# Designing a minibinder against the edge of a bacterial Cas2

The residue to notice at this site is a cysteine. It sits in a strand near the end of the target's chain, flanked by charged neighbors with an isoleucine two residues on. A binder that lays its own strand alongside can pair with it backbone to backbone, while side chains reach over to the rest of the surface. The target is Cas2, a CRISPR-associated endoribonuclease from bacteria, and the binder is an 89-residue minibinder. The structures are computed, not measured, and so is each effect, which comes from comparing how a prediction model scores the interfaces.

Target sequence: MSNFSRYVIAYDISNQRERNRVSKVLSGYGFRVQKSVFECSLSASGKAKLEEELEKLNLQSGFLQIYHLNKQAKRCEIGTAPPSPDSGYAFIV

Starting binder sequence: MSRKEEVLEAAKEMLKRMGVNVPEKEVEKVVDKLEEKAKSSKYAQVNMKTSKGTMYMSLEKLDDGSVKLVIIFDENGNVAFGTARLPPQ

This is the structural model for those sequences.
């Protein structure tokens, strides 16, 4: 669809409850690349809604970084692991 | 080759494919720090400043002995992203 941008989100949060809350929010928007890393394809409104939900968590034990991947950003993948449903092509829809 | 050396070589190759030109000595420092944290955990991550930008790197040891490596490099808003899975030794 038009007007979607790619994002990678990495977090470093020490409290397990807070980590689980972040993971649950992010799972509604994208897919897990690694334990504390997600990839999302979001419209401007989708990104704003995600940011609002994350701010509502009021994280106290760490931080989260949202990285905007421009169109030039290359995805390097060495030794793929196809069995993970979290690594599928979520951006198509 | 040691597992640490394999991780370092993979990181260098990932950065090359990502178009990131960070001196290899600086990549070694990031991998060294990451490996220190991975001694006591199956998942480790670091976020370190380099001469060219900031480098996030994370490492996850999987049950089959494979290792997943993620690099996110941010050079003044120009972001590069790479993943790798190293097979068991």
């Amino acid at each position: 669809m038009s007007n979607f941008s790619r994002y990678v989100i990495a977090y470093d949060i020490s409290n397990q409850r807070e980590r689980n809350r972040v993971s649950k929010v992010l799972s509604g928007y994208g897919f897990r690349v690694q334990k504390s890393v997600f990839e999302c394809s979001l419209s401007a409104s989708g990104k704003a809604k995600l940011e609002e939900e994350l701010e509502k968590l009021n994280l106290q034990s760490g931080f989260l970084q949202i990285y905007h991947l421009n169109k030039q950003a290359k995805r390097c993948e060495i030794g793929t692991a196809p069995p993970s449903p979290d690594s599928g092509y979520a951006f198509i829809v | 080759m040691s597992r640490k050396e394999e991780v370092l070589e993979a990181a260098k190759e990932m950065l090359k494919r990502m178009g990131v030109n960070v001196p290899e000595k600086e990549v070694e420092k990031v991998v060294d720090k990451l490996e220190e944290k991975a001694k006591s955990s199956k998942y480790a991550q670091v976020n370190m400043k380099t001469s060219k930008g900031t480098m996030y790197m994370s490492l996850e040891k999987l049950d089959d002995g494979s290792v997943k490596l993620v690099i996110i490099f941010d050079e003044n808003g120009n972001v590069a992203f790479g993943t790798a899975r190293l097979p068991p030794q």

That cysteine is C76 of the target. In the starting model, the binder's T83 pairs with C76 and I78 through backbone hydrogen bonds, and F81 pairs with C76. From helix 1, the binder's M14 and R17 lie over the same two target residues. The binder's other strands cover a second patch: the target's Q34, K35 and S36, the acidic D12, and a greasier area around V8, F63, Y67 and L69. So the site is mixed, with oily spots set among charged and polar ones.

Each mutant below is built on the working design, meaning the best version so far. Try guessing each outcome from the old contacts before reading on.

## 1. Q45I

Q45 is in strand 1 of the binder. Its side chain hydrogen-bonds to the target's D12 and to the backbone of Y11, and it also packs against D12. The mutation trades all that polarity for a branched, oily isoleucine.

Here's my read on Q45I: probably a gain in affinity. I45 keeps only the packing on the target's D12. Nearby, the binder's N47 and Y56 now rest on the target's F63, and Y56 hydrogen-bonds to the backbone of Y11, while S58 loses a backbone hydrogen bond to Q34. My inference is that an oily side chain is cheaper to bury here than a polar one, even at the price of two hydrogen bonds. Q45I joins the working design.

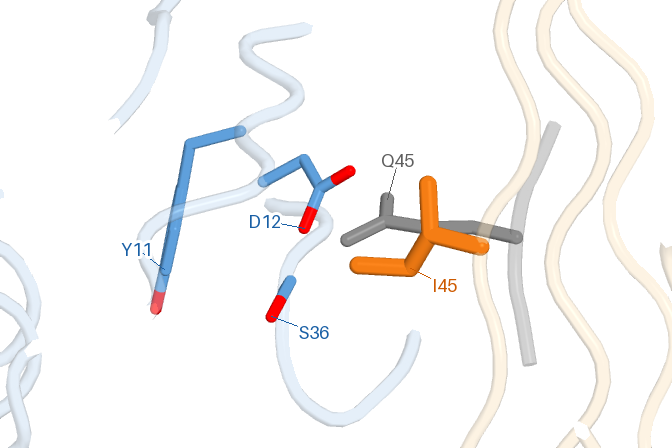
Close-up of Q45I with the target's Y11, D12 and S36; the old side chain is gray, the new one orange and the target's residues blue. Throughout, dashed lines are the polar contacts of just the one model drawn; the text follows the consensus of the predictions, so the two can differ.

## 2. V70K and A84G

V70, in strand 3 of the binder, packs on the target's Q34 and V37. A84, at the end of strand 4, only grazes the target's I78. This mutant puts a long, charged lysine at the first position and a bare glycine at the second.

Against the working design, V70K with A84G is predicted to leave a much poorer binder. The model no longer settles on a reliable placement for the complex, so there are no new contacts to interpret. A lysine facing the target's oily V37 is a plausible culprit, but the glycine changed too, and this mutant can't separate them. The working design stays as it was.

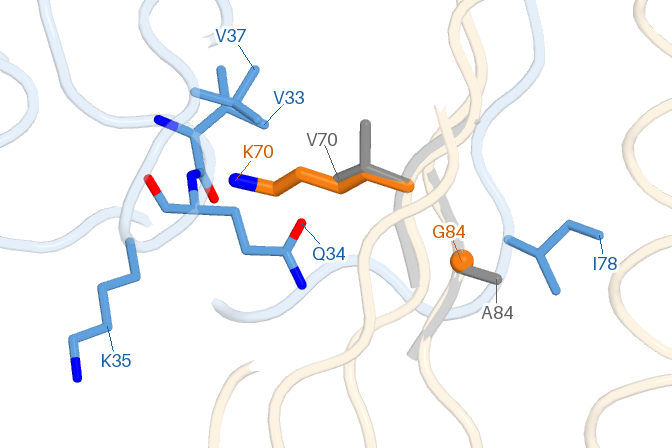
Close-up of V70K and A84G laid onto the earlier design's pose, with the target's V33, Q34, K35, V37 and I78.

## 3. K37L and L59G

K37 is in helix 2 of the binder, at the fringe of the interface, with slight contact to the target's D12. L59, in strand 2, has a similarly light touch on the target's Q34. The pair of mutations removes a positive charge from one and the whole side chain from the other.

K37L plus L59G: a far worse binder, by prediction. L37 has no lasting contact with the target, and G59 touches Q34 as lightly as the leucine did. The binder's Y56 also loses its hydrogen bond to the backbone of the target's Y11. Losing a positive charge near an acidic residue may contribute, but these small contact changes don't explain so large a drop, and the two mutations can't be told apart. Neither is kept.

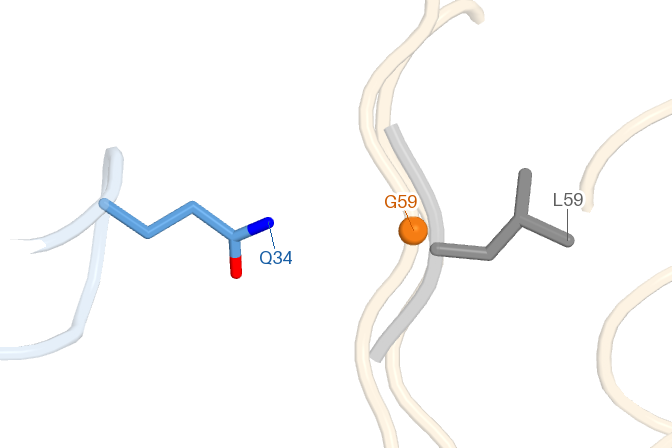
Close-up of L59G with the target's Q34.

## 4. N47Q

N47 is in strand 1 of the binder, where it packs on the target's F63. Glutamine has the same amide group on a longer chain.

After N47Q, the predicted affinity for the target is lower. Q47 still packs on F63 and even picks up a hydrogen bond to the target's Y67, so the contacts alone would suggest the opposite result. One possibility is that the longer, more flexible side chain costs more to hold in place, but that is a guess. N47 stays.

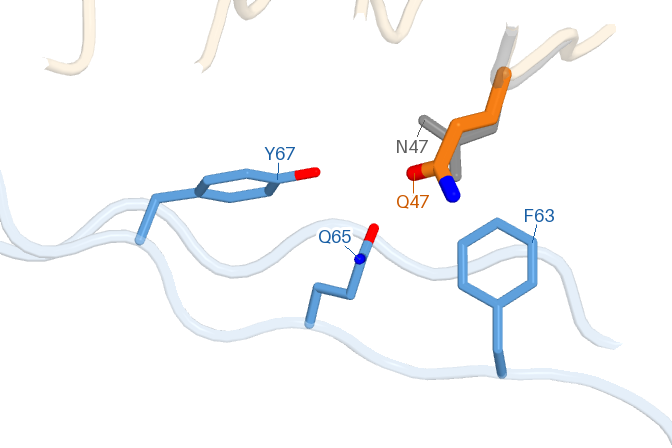
Close-up of N47Q with the target's F63, Q65 and Y67.

## 5. L69W

L69 of the binder is in strand 3 and makes only slight contact with the target's Q34. (The target has an L69 of its own, which is a different residue.) Tryptophan is far bulkier, and aromatic.

Here's my read on L69W: probably no real difference. W69 makes the same slight contact with Q34. Farther away, the binder's M18 now packs on the target's K74 and R75, and V79 gains a backbone hydrogen bond with K74, while I72 lets go of V8. The likely reason for the flat result is that this side chain has little to do with the target, so its size hardly matters to binding. The mutation isn't carried forward.

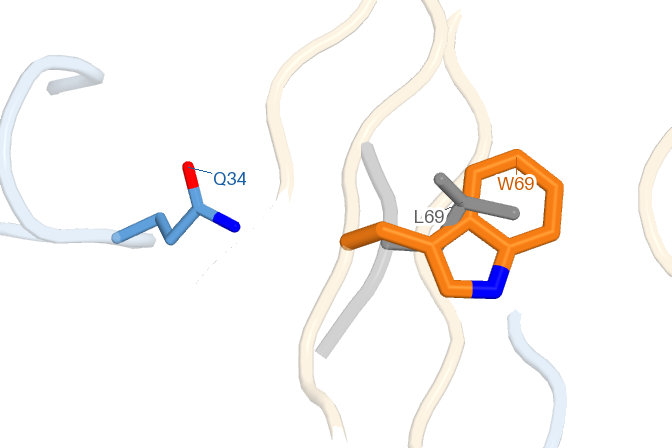
Close-up of L69W, with the old binder laid onto the new pose and the target's Q34 drawn.

## 6. V70H

Here is V70 again, this time changed alone. It packs on the target's Q34 and V37, and the mutation replaces it with histidine, a polar ring.

Against the working design, V70H is predicted to leave a poorer binder. H70 still packs on both target residues. Around it, the binder's E60 moves its packing from Q34 to K35, and F81 loses the target's V33. A polar ring is probably a weaker partner for V37 than an oily valine, which would also fit the lysine mutant. V70 stays.

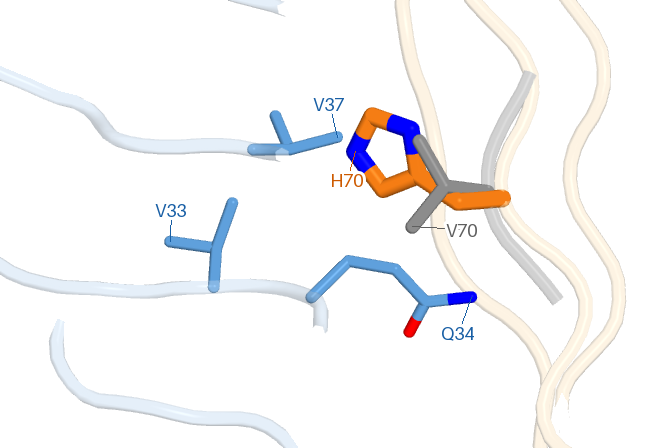
Close-up of V70H with the target's V33, Q34 and V37.

## 7. I45N and D74L

I45, now part of the working design, packs on the target's D12. The binder's D74, in strand 3, packs on the target's Y67. The mutant makes the first position polar again and turns the second from acidic to oily.

I45N plus D74L: a far worse binder, as predicted. N45 hardly meets D12, and L74 finds no stable contact. The damage spreads: the binder's Y43 loses its hydrogen bond to the backbone of the target's S36, N47 comes off F63, and Y56 loses the backbone of Y11. New hydrogen bonds from N47 to Q65 and from E60 to the backbone of K35 don't make up for it. A polar side chain at 45 is again a plausible problem, though D74L may share the blame. Both mutations are dropped.

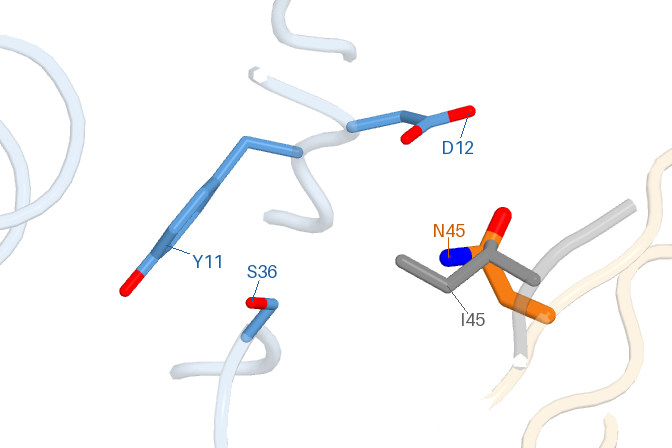
Close-up of I45N with the target's Y11, D12 and S36.

## 8. Y43L and F81Y

Y43, in strand 1 of the binder, packs on the target's Q34, K35 and S36 and hydrogen-bonds to the backbone of S36. F81, in strand 4, packs on the target's V8, V33, L69 and R75, while its backbone pairs with K74 and C76. One position loses a hydroxyl and its ring; the other gains a hydroxyl.

After Y43L and F81Y together, the predicted affinity for the target is higher. L43 keeps only K35. Y81 holds on to V8, L69 and R75, gives up V33, and both packs on and hydrogen-bonds to the target's E39, with its backbone pairing intact. The binder's Y56 now hydrogen-bonds to S36, through both its side chain and its backbone, and I45 packs there too. In exchange, Y56 leaves V37 and K68 loses a backbone hydrogen bond to Q34. The new tyrosine's bond to an acidic residue is an appealing explanation, but the two mutations arrive together. Both enter the working design.

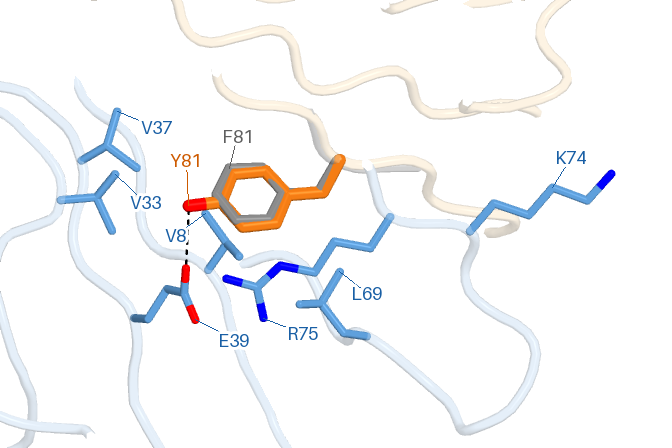
Close-up of F81Y with the target's V8, V33, V37, E39, L69, K74 and R75.

## 9. M14I and Y81Q

M14, in helix 1 of the binder, packs on the target's C76 and I78. Y81 has the contacts just described, including the hydrogen bond to the target's E39. Isoleucine is still oily but branched; glutamine is polar and has no ring.

Here's my read on M14I with Y81Q: probably a large loss in affinity. The model can't place this binder with any confidence, so the new contacts are unknown. Losing the aromatic ring at 81 could well matter, given how much of the target it covers, but M14I can't be cleared. The working design is unchanged.

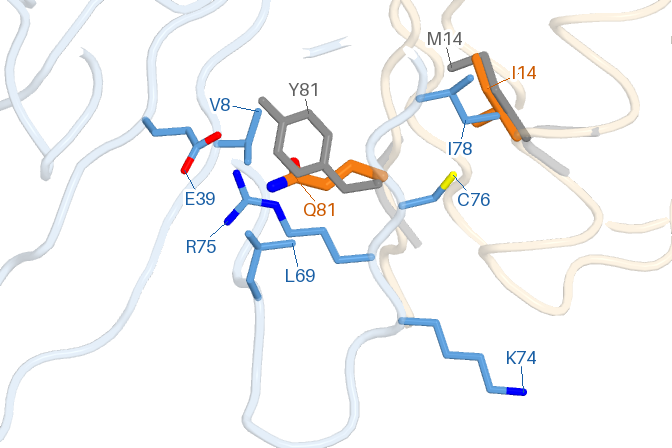
Close-up of Y81Q and M14I laid onto the earlier design's pose, with the target's V8, E39, L69, K74, R75, C76 and I78.

## 10. E60R

E60 is in strand 2 of the binder. It packs on the target's Q34 and K35 and hydrogen-bonds to the backbone of K35. Arginine reverses its charge.

Against the working design, E60R is predicted to leave a much poorer binder. R60 makes only faint contact with Q34 and K35. The binder's I45 and Y56 lose contacts with the target's S36, as does S58, while Y56 packs on V37 and K68 regains a backbone hydrogen bond to Q34. The probable reason is simple: an arginine and the target's K35 are both positive, and they repel. E60 stays.

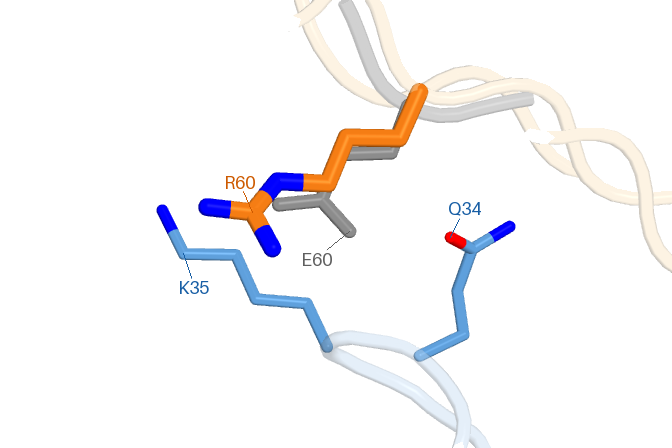
Close-up of E60R with the target's Q34 and K35.

## 11. K37V

K37 of the binder returns, this time by itself. It still makes only light contact with the target's D12, and valine is shorter and uncharged.

K37V: a worse binder, by prediction. The new valine has no steady contact with the target. Elsewhere, the binder's Y56 packs on the target's own V37, and S58 loses its hydrogen bond to S36. Giving up a positive charge near the acidic D12 is the likeliest reason, and it would suit the earlier leucine mutant too. K37 stays.

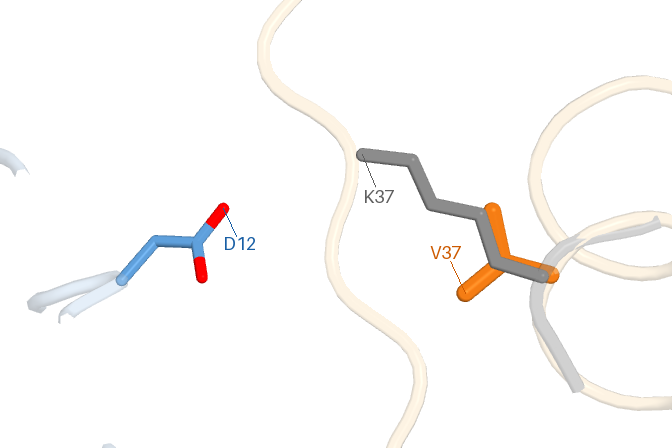
Close-up of K37V with the target's D12.

## 12. Y81H

Y81 of the binder packs on the target's V8, E39, L69 and R75, hydrogen-bonds to E39, and pairs through its backbone with K74 and C76. Histidine keeps a ring, but a smaller and more polar one.

After Y81H, the predicted affinity for the target is much lower. H81 still covers V8, L69 and R75 and still pairs with C76, but it loses E39 altogether, along with the backbone hydrogen bond to K74. The contacts that the binder's I45, Y56 and S58 made with S36 weaken or vanish as well. Since nothing else is mutated, the result supports a real role for the tyrosine, probably through its bond to E39. Y81 stays.

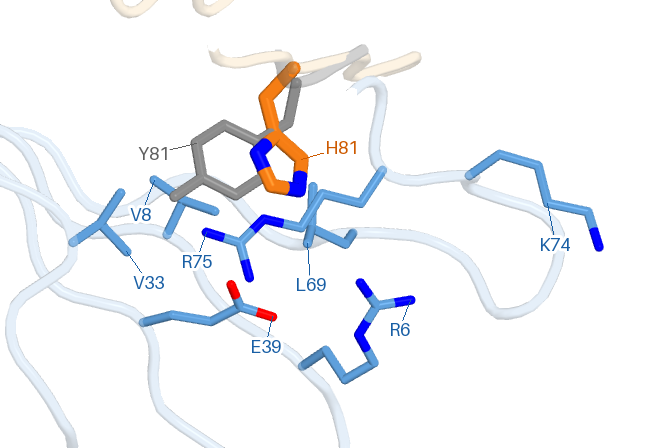
Close-up of Y81H with the target's R6, V8, V33, E39, L69, K74 and R75.

## 13. K25S, Y56W and D74E

K25 is in helix 2 of the binder and has no steady contact with the target. Y56, in strand 2, packs on the target's A10, Y11 and F63 and hydrogen-bonds to S36 and to the backbones of Y11 and S36. D74 packs on the target's Y67. The mutations shorten the first, enlarge the aromatic ring at the second, and lengthen the acid at the third.

Here's my read on K25S, Y56W and D74E together: probably a gain in affinity. W56 keeps all three packing partners but none of the hydrogen bonds. E74 still packs on Y67, and S25 stays clear of the target. The binder's S58 and K68 each gain a backbone hydrogen bond to Q34, while M14 loses I78, I45 loses S36 and N47 loses F63. A larger aromatic surface against F63 and Y11 may repay the lost hydrogen bonds, but nothing here isolates it. All three mutations are carried forward.

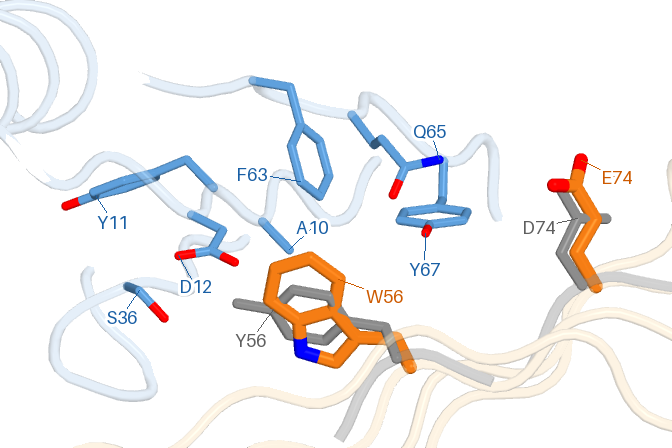
Close-up of Y56W and D74E with the target's A10, Y11, D12, S36, F63, Q65 and Y67.

## 14. V79P

V79 opens strand 4 of the binder and packs on the target's Y67 and L69. Proline is about as oily but much more rigid.

Against the working design, V79P is predicted to leave a poorer binder. P79 packs on the same two residues, and the binder even gains contacts, M14 with I78 and R85 with T80. The contacts don't account for the loss; proline's poor fit within a strand probably does. V79 stays.

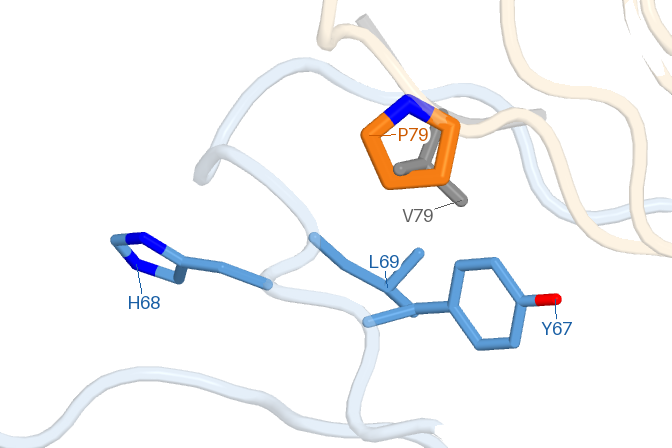
Close-up of V79P with the target's Y67, H68 and L69.

## 15. A84Q

A84 of the binder makes slight contact with the target's I78. Glutamine is much larger, and polar.

A84Q: a worse binder, as predicted. Q84 has no stable contact, and the whole binder shifts on the target. M14 comes off C76, and R17 loses both C76 and I78, while T83 picks up V33. There is probably little room or use for a long polar side chain beside I78. A84 stays.

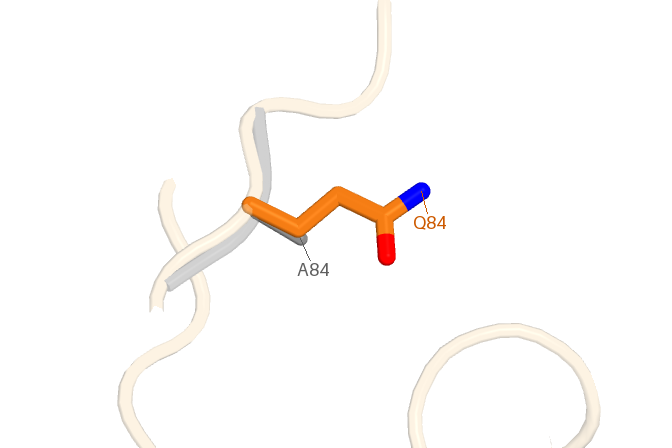
Close-up of A84Q, with the old binder laid onto the new pose; no target residue is near enough to be drawn.

## 16. L43S

L43, which replaced the original tyrosine, packs on the target's K35. Serine is small and polar.

After L43S, the predicted affinity for the target is lower. S43 has only slight contact with K35. The binder's M14 regains I78, but Y81 loses its packing on R75. The simplest inference is that serine is too small to cover what leucine covered. L43 stays.

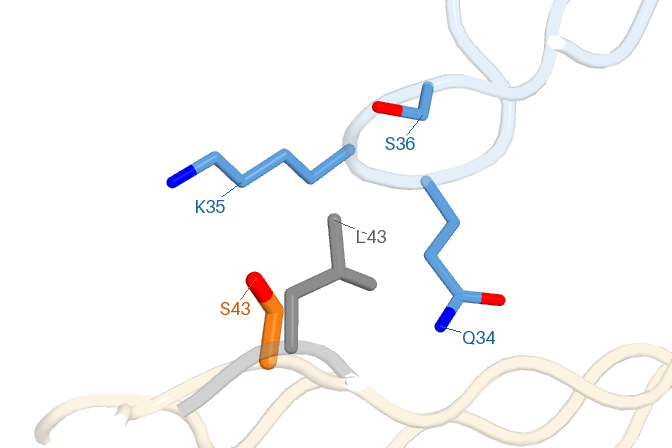
Close-up of L43S with the target's Q34, K35 and S36.

## 17. I72P

I72 is in strand 3 of the binder, packed on the target's V8 and Y67. Here too the replacement is proline.

Here's my read on I72P: probably a large loss in affinity. The model finds no trustworthy placement, so there are no contacts to compare. Proline tends to disrupt strands, and this one carries several interface residues, which probably explains the result. I72 stays.

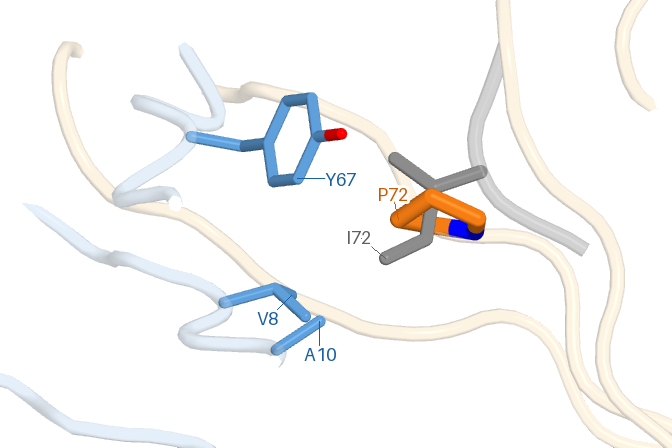
Close-up of I72P laid onto the earlier design's pose, with the target's V8, A10 and Y67.

## 18. L43D

L43 is the position again, still packed on the target's K35. Aspartate offers that lysine an opposite charge.

Against the working design, L43D is predicted to leave a poorer binder. The expected salt bridge does form, and D43 still packs on K35. Even so, the charge pair probably doesn't repay the loss of leucine's oily surface, a reading that also fits the serine mutant. L43 stays.

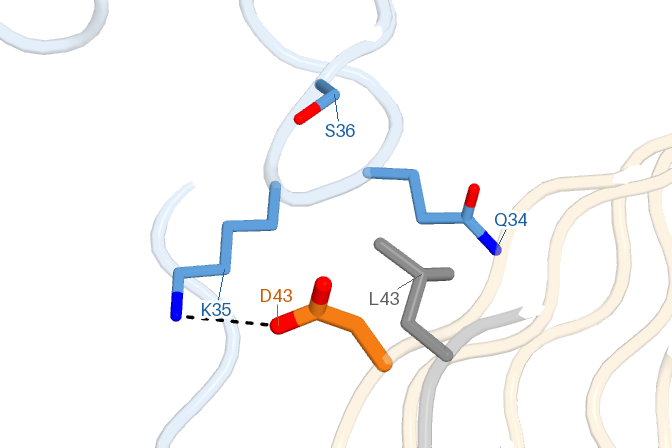
Close-up of L43D with the target's Q34, K35 and S36.

## 19. M18F and K68L

M18, in helix 1 of the binder, only brushes the target's K74 and C76. K68, in strand 3, hydrogen-bonds through its side chain to the backbone of the target's V33 and through its own backbone to Q34. The mutant has an aromatic ring at 18 and an uncharged, oily side chain at 68.

M18F plus K68L: a better binder, by prediction. F18 now packs properly on K74 and C76. L68 gives up the bond to V33, keeps the backbone bond to Q34 and packs on that residue as well. The binder's L43 also reaches Q34, and V79 gains a backbone hydrogen bond with K74. More nonpolar surface in contact is the likely reason, though the two mutations can't be ranked. Both enter the working design.

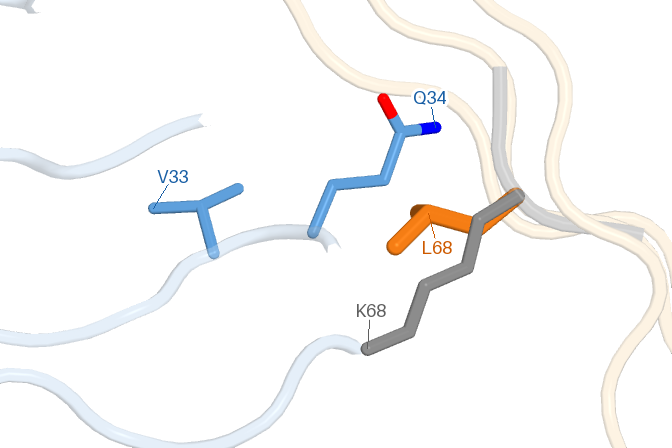
Close-up of K68L with the target's V33 and Q34.

## The overall best

The best design is the one that comes out of mutant 19. It carries Q45I, Y43L, F81Y, K25S, Y56W, D74E, M18F and K68L, and it is predicted to bind far better than the starting design, with a confidently modelled interface.

Final binder sequence: MSRKEEVLEAAKEMLKRFGVNVPESEVEKVVDKLEEKAKSSKLAIVNMKTSKGTMWMSLEKLDDGSVLLVIIFEENGNVAYGTARLPPQ

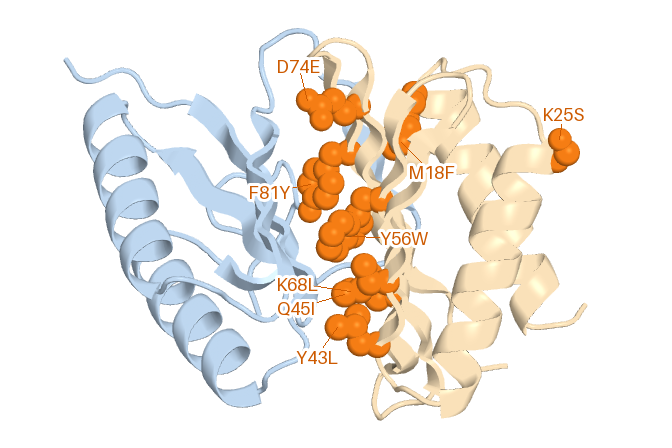
The whole final complex, with the target pale blue, the binder pale orange, and the side chains that differ from the start shown as orange spheres.

## What this target wants from a binder

The predictions favor a strand laid along the target's K74, C76 and I78, with side chains chosen to suit each patch around it. On that strand, position 81 is the most demanding. Tyrosine covers V8, L69 and R75 and reaches E39, and histidine alone in its place is predicted to cost a lot. Keep position 84 small, since glutamine is disfavored there.

Over the target's Q34, K35 and V37, the predictions favor oily side chains at 43 and 70. Serine and aspartate both fall short of leucine at 43, and histidine falls short of valine at 70. Position 60 should stay acidic beside K35, and position 37 should keep its lysine near D12. At 45, isoleucine is favored over glutamine, although both of glutamine's hydrogen bonds are lost.

Other preferences are less certain. Tryptophan at 56, glutamate at 74, phenylalanine at 18 and leucine at 68 all belong to the best design, but each arrived with company, so their separate worth is unknown. The same goes for serine at 25, which doesn't touch the target.

As for what to avoid, the predictions speak against proline at 72 and 79, a positive charge at 60, and polar replacements at 43 and 70. They also warn against counting contacts too literally: N47Q and L43D each gain a polar interaction with the target and are still predicted to bind less well.